Editing a nanobody against a DUF3892 domain-containing protein

The target is a DUF3892 domain-containing protein, or possibly one domain of it. Its site combines hydrophobic side chains on strands and a helix with a polar loop and several charged residues. Every structure and binding effect here is computed, and none is measured.

Target sequence: MEVENMTNRNGNKVPNQFIIIDDDENILFQSYNTIIAKIDGKNGKIFLDANYWDYSKTTGKYRNIFLNESKKETEKKIKSGEYELVDLN

Starting nanobody sequence: QVQLVESGGGLVQPGGSLRLSCAASGFTFSINKMGWYRQAPGKQRELVARFLPKGYIRYADSVKGRFTISGDNAKNTVYLQMNSLKPEDTAVYYCNAAEVSPRNPYETDEYWGQGTQVTVSS

Residues are numbered sequentially along each chain, without an antibody numbering scheme. At the start, the binder's CDR2 loop lies against target I27, I39, I46 and F66, while its CDR3 loop reaches target N43, K45 and E84. Each trial edits the best design so far.

1. What happens with E99M and Y106K, both in CDR3? The variant is predicted to bind more weakly, and its placement is uncertain. Binder E99 only grazes target N43, but binder Y106 packs against target E84 and hydrogen-bonds to it. Lysine could in principle pair with that glutamate, yet complementary charge does not guarantee a good fit. Neither edit is kept.

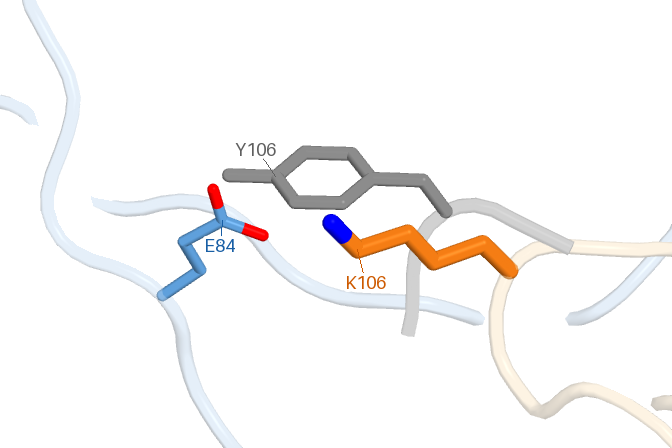
Y106K is shown with target E84, with the old side chain gray, the new one orange and target residues blue. Here and below, any dashes link polar atoms that lie close in one sampled model; a bond that most other predictions lack is treated as absent in the text.

2. How do R50S and L52N fare in CDR2? Predicted binding is reduced, with no reliable pose. In the starting design, binder R50 hydrogen-bonds to the backbone of target G41 and K42, and binder L52 rests on target I27 and G41. Serine probably lacks arginine's reach, and asparagine is a polar partner for isoleucine. Both edits are dropped.

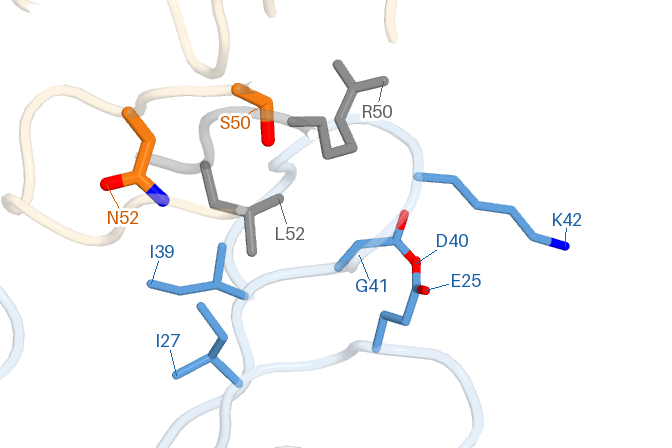
L52N and R50S are shown with target E25, I27, G41 and K42.

3. What about Y56I in CDR2 with T108H in CDR3? This pair is predicted to bind much more weakly and is set aside. Binder Y56 spans target I27, I39 and F66, while binder T108 hydrogen-bonds to target N43. Isoleucine may be unable to cover the same surface as a flat ring, but the variant's geometry is too uncertain to tell.

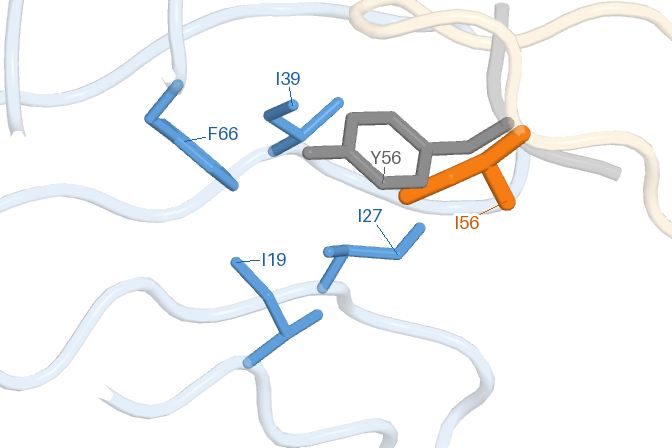
Y56I is shown with target I19, I27, I39 and F66.

4. Suppose we make L52F and Y106F? Predicted binding is essentially unchanged. Binder F52 meets target I27 and G41, just as leucine does. Without the hydroxyl, binder F106 gives up target E84 and lies against target F47 and V86, perhaps an even trade of polar for hydrophobic contact. The starting design stays.

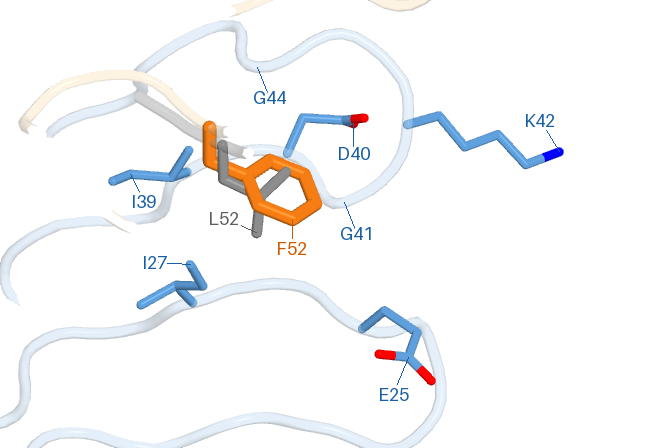
L52F is shown with target E25, I27, I39 and G41.

5. What follows from Y56A and V100I? The design is predicted to bind more weakly, so neither edit stays. Alanine removes the ring that covers target I27, I39 and F66, and isoleucine adds bulk where CDR3 meets target N43 and K45. No dependable pose emerges. Alongside trial 3, this hints that binder position 56 needs a ring, though both trials carry a second edit.

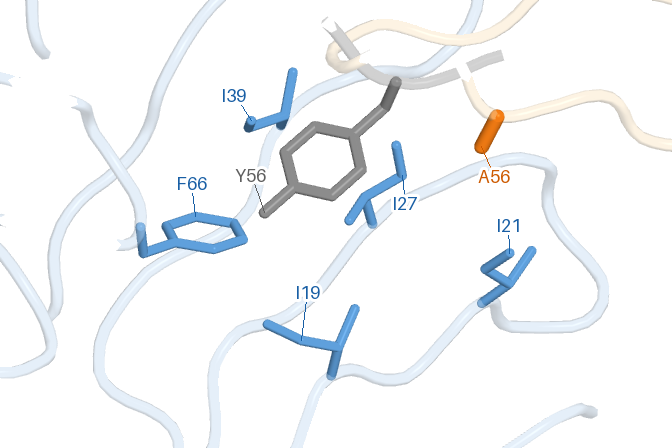
Y56A is shown with target I27, I39 and F66.

6. And K54R in CDR2 with T108L? The variant is predicted to bind more tightly and becomes the best design so far. Binder R54 keeps lysine's contact with target I46 and its hydrogen bond to the backbone of target L67, adding target I39. The salt bridge to target E69 and the bond to target Y83 go, as does a potentially repulsive approach to target K77. Binder L108 leaves target N43 to lie against target K42, whose long carbon chain can suit a leucine. The pose also shifts, bringing binder L52 onto target I21 and E25, so the gain may reflect the whole rearrangement.

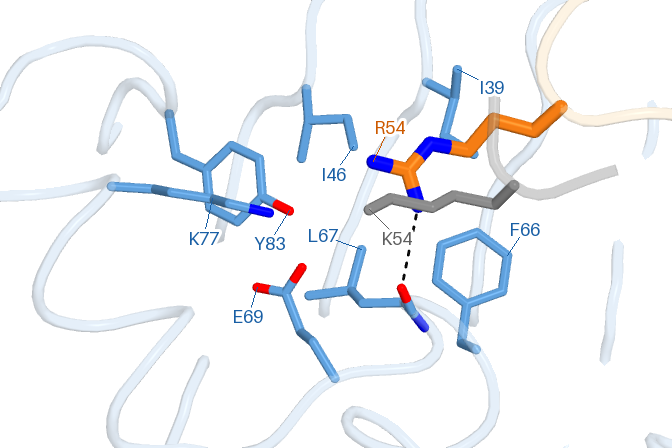
K54R is shown with target I39, I46, L67, E69, K77 and Y83.

7. Where do R50Y and Y59L take CDR2? Predicted binding is sharply reduced, and both are discarded. In the shifted pose, binder R50 merely brushes target E25, and binder Y59 hardly reaches target E2. Such light contacts do not explain the loss, and the variant cannot be placed reliably.

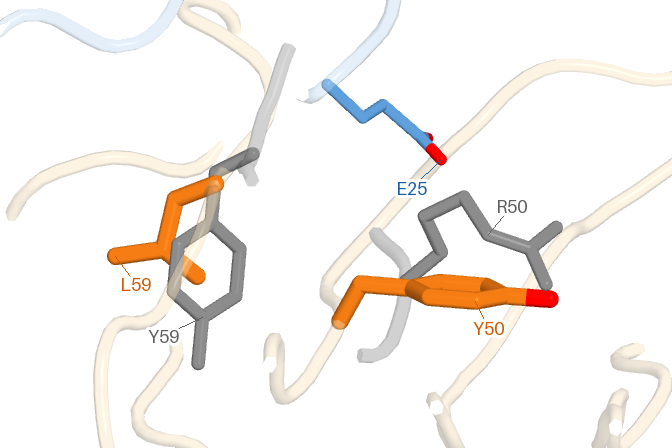
Y59L and R50Y are shown with target E25.

8. What do Y106N and L108E do in CDR3? They are predicted to make the design bind more weakly and are not kept. Binder Y106 now rests on target D40 and F47, whereas asparagine finds no lasting partner. Binder E108 scarcely touches target K42 despite their opposite charges. Binder R50 gains a salt bridge to target E25, but binder V100 and P105 lose target N43, suggesting that CDR3 loosens.

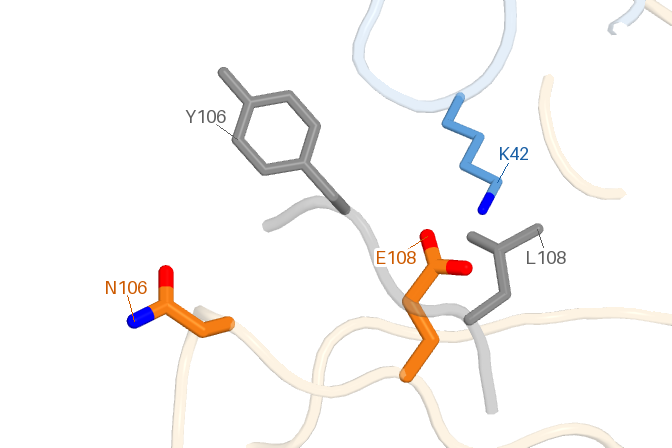
Y106N and L108E are shown with target K42, with the old binder overlaid on the new pose.

9. What if the same positions take Y106R and L108F? Predicted binding is greatly reduced, and the pair is dropped. Arginine replaces the ring on target D40 and F47, and phenylalanine replaces the leucine on target K42. Charge or bulk near the target's lysine-bearing loop could be responsible, but no trustworthy pose settles it.

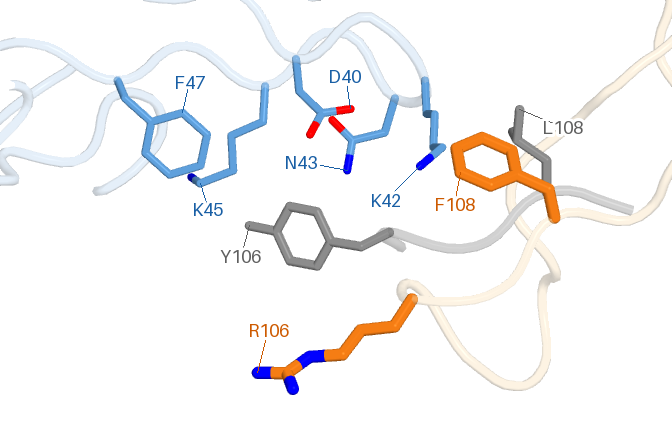
Y106R and L108F, overlaid on the earlier design's pose, are shown with target D40, K42, K45 and F47.

10. How does the design respond to P53S in CDR2 and L108S? It is predicted to bind more weakly, so both are left behind. Binder P53 sits against target G41 and G44, while serine only skims that region. Binder S108 likewise barely reaches target K42. Two nonpolar contacts fade, which apparently outweighs a new salt bridge from binder R50 to target E25.

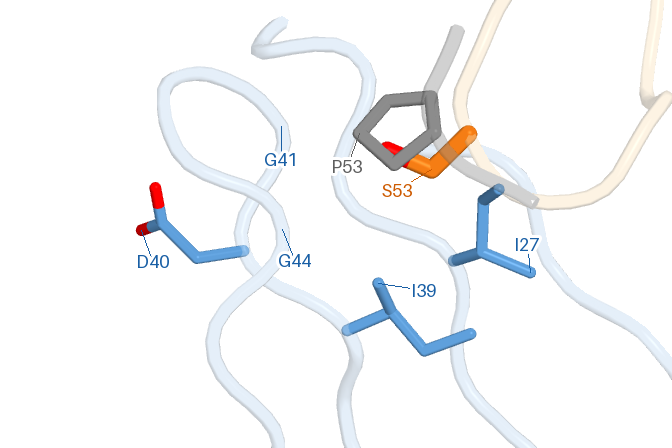
P53S is shown with target I27, I39, G41 and G44.

11. What comes of L52F paired with Y106I? Predicted binding is much reduced, with no clear placement, and neither edit stays. Binder L52 now fits against target I21, E25 and I27, so the ring tolerated in trial 4 might crowd this shifted interface. Removing binder Y106 from target D40 and F47 could also contribute.

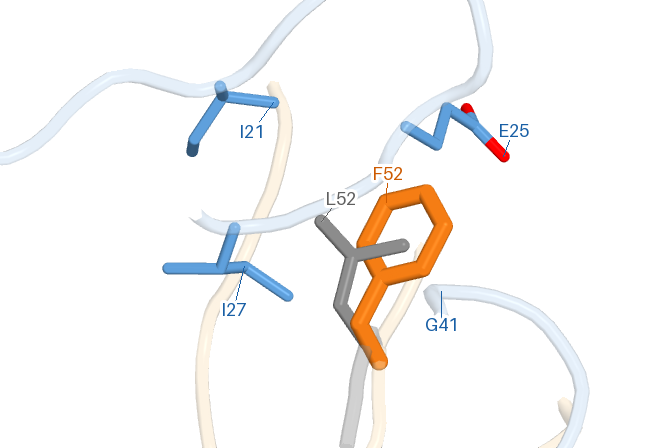
L52F, overlaid on the earlier design's pose, is shown with target I21, E25, I27 and G41.

12. What about R50G with L108R? This variant is predicted to bind far more weakly and is discarded. Glycine removes a positive charge near target E25, while arginine introduces one where leucine meets target K42. Both changes look electrostatically unfavorable, though an uncertain pose leaves that as an inference.

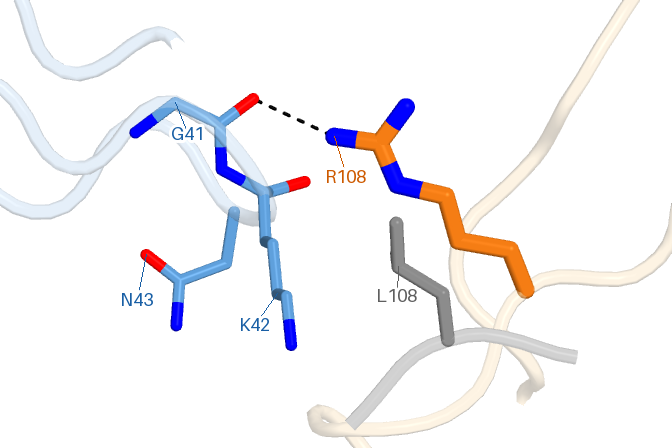
L108R is shown with target G41, K42 and N43.

13. How do P53F and I57V play out in CDR2? Predicted binding is improved, and both join the best design so far. Proline touches target G41 and G44, whereas binder F53 covers the whole stretch from G41 to G44. Glycines leave backbone exposed, which plausibly suits a flat ring. Binder V57, like isoleucine, only grazes target I21. Elsewhere, binder K33 in CDR1 and R50 gain salt bridges to target E25, and K33 also bonds to the backbone of target G41, while binder P105 loses its bond to target N43. The ring makes the more visible change, but its effect is not isolated.

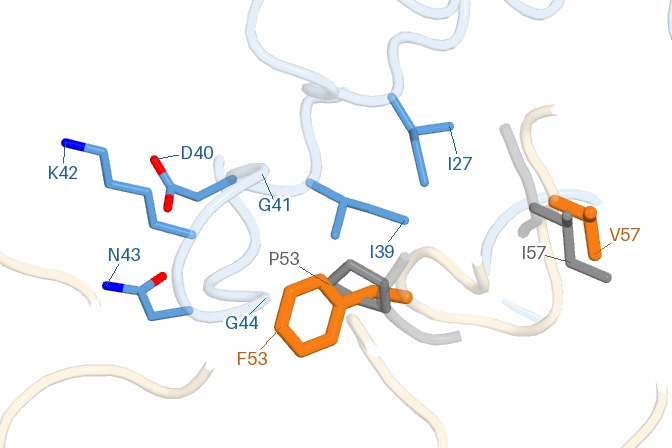
P53F and I57V are shown with target G41, K42, N43 and G44.

14. What is the effect of K33E and Y56F? Predicted binding is strongly reduced, so the pair is dropped. Glutamate replaces the lysine that pairs with target E25 and bonds to target G41, plausibly turning attraction into repulsion. Phenylalanine removes only a hydroxyl from the ring on target I19 and I27. Charge reversal is the likelier cause, although the variant has no convincing pose.

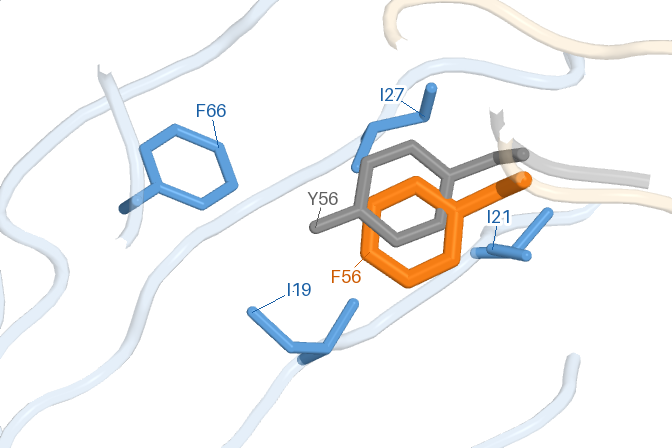
Y56F, overlaid on the earlier design's pose, is shown with target I19, I21, I27 and F66.

15. And if we try F53K with L108D? The design is predicted to bind much more weakly, and neither edit is kept. Lysine replaces the ring over target G41 to G44, and aspartate replaces the leucine against target K42. The new pose is unresolved, but charged groups are probably poor substitutes for these nonpolar contacts.

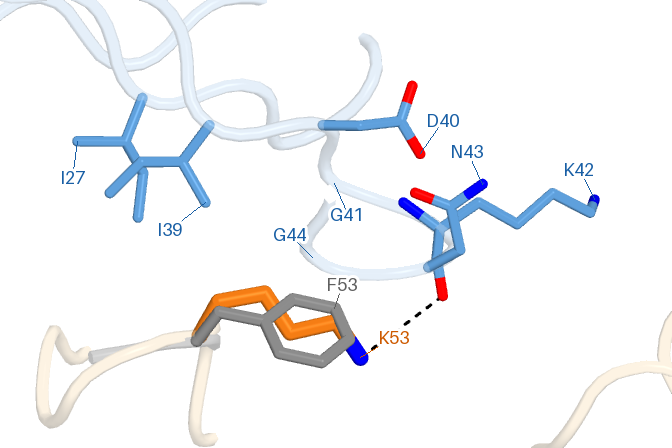
F53K is shown with target G41, K42, N43 and G44.

16. What happens when Y56F comes with Y106S? The variant is predicted to bind more tightly and becomes the best design so far. Binder F56 keeps target I19 and I27 and adds target F66, a fitting environment for a ring without a hydroxyl. By now, binder Y106 holds target K42 through a backbone hydrogen bond, which serine preserves. Either edit may supply the gain, but the result strengthens the suspicion against K33E in trial 14.

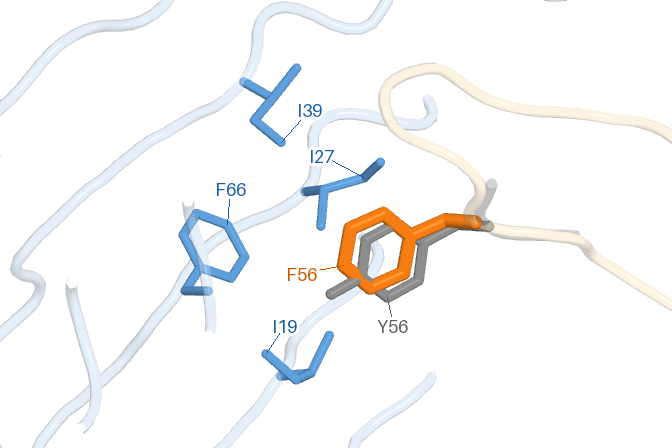
Y56F is shown with target I19, I27, I39 and F66.

17. What do V100L and E110D bring to CDR3? Predicted binding is about the same, and they are not adopted. Binder L100 lies against target K42 and N43 as valine does, and neither acid at binder position 110 makes a lasting target contact.

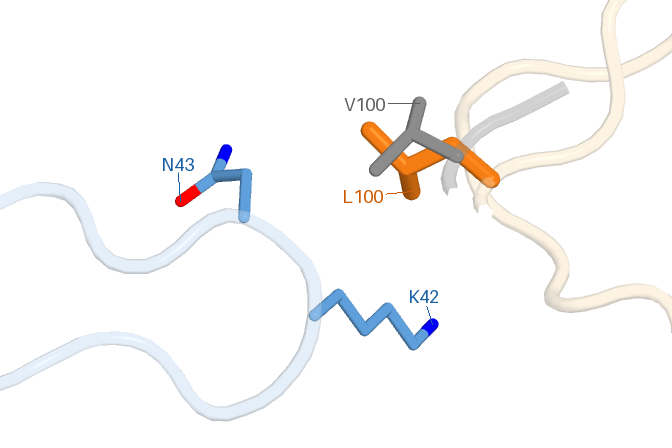
V100L is shown with target K42 and N43.

The overall best design comes from trial 16 and carries P53F, K54R, Y56F, I57V, Y106S and T108L. It is predicted to bind far more tightly than the start, with a confidently modelled interface.

Final nanobody sequence: QVQLVESGGGLVQPGGSLRLSCAASGFTFSINKMGWYRQAPGKQRELVARFLFRGFVRYADSVKGRFTISGDNAKNTVYLQMNSLKPEDTAVYYCNAAEVSPRNPSELDEYWGQGTQVTVSS

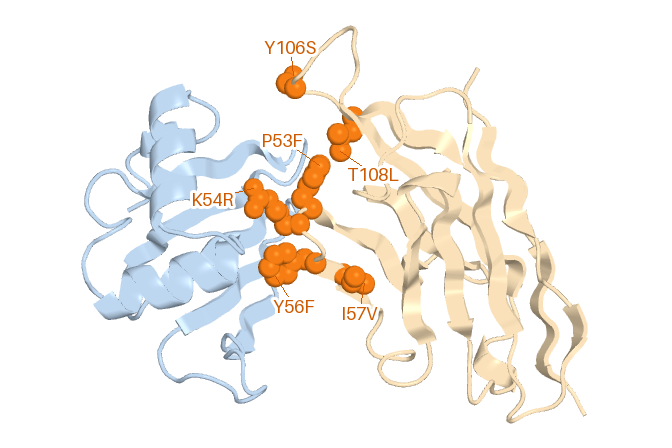
The final complex shows the target in pale blue, the binder in pale orange and the side chains that differ from the start as orange spheres.

What does this target want from a binder? The predictions favor an interface carried mainly by CDR2: leucine at 52 against target I21, E25 and I27, phenylalanine at 53 over target G41 to G44, and phenylalanine at 56 on target I19, I27 and F66. Arginine at binder position 54 combines packing on target I39 and I46 with hydrogen bonds to target L67 and, in the final model, Y83, although it ends up near the like charge of target K77.

They also favor positive side chains at binder positions 33, 50 and 58, all pairing with target E25, with R58 reaching target E2 as well. In CDR3, valine or leucine at 100 and leucine at 108 suit target K42, while serine suffices at 106, where the contact is a backbone hydrogen bond.

Because every trial pairs two edits, the warnings are inferences. The predictions argue against removing the positive charge at binder position 33 or 50, losing the ring at 56, and putting polar or charged side chains at 52, 53 or 108, even when an opposite charge on the target lies close by.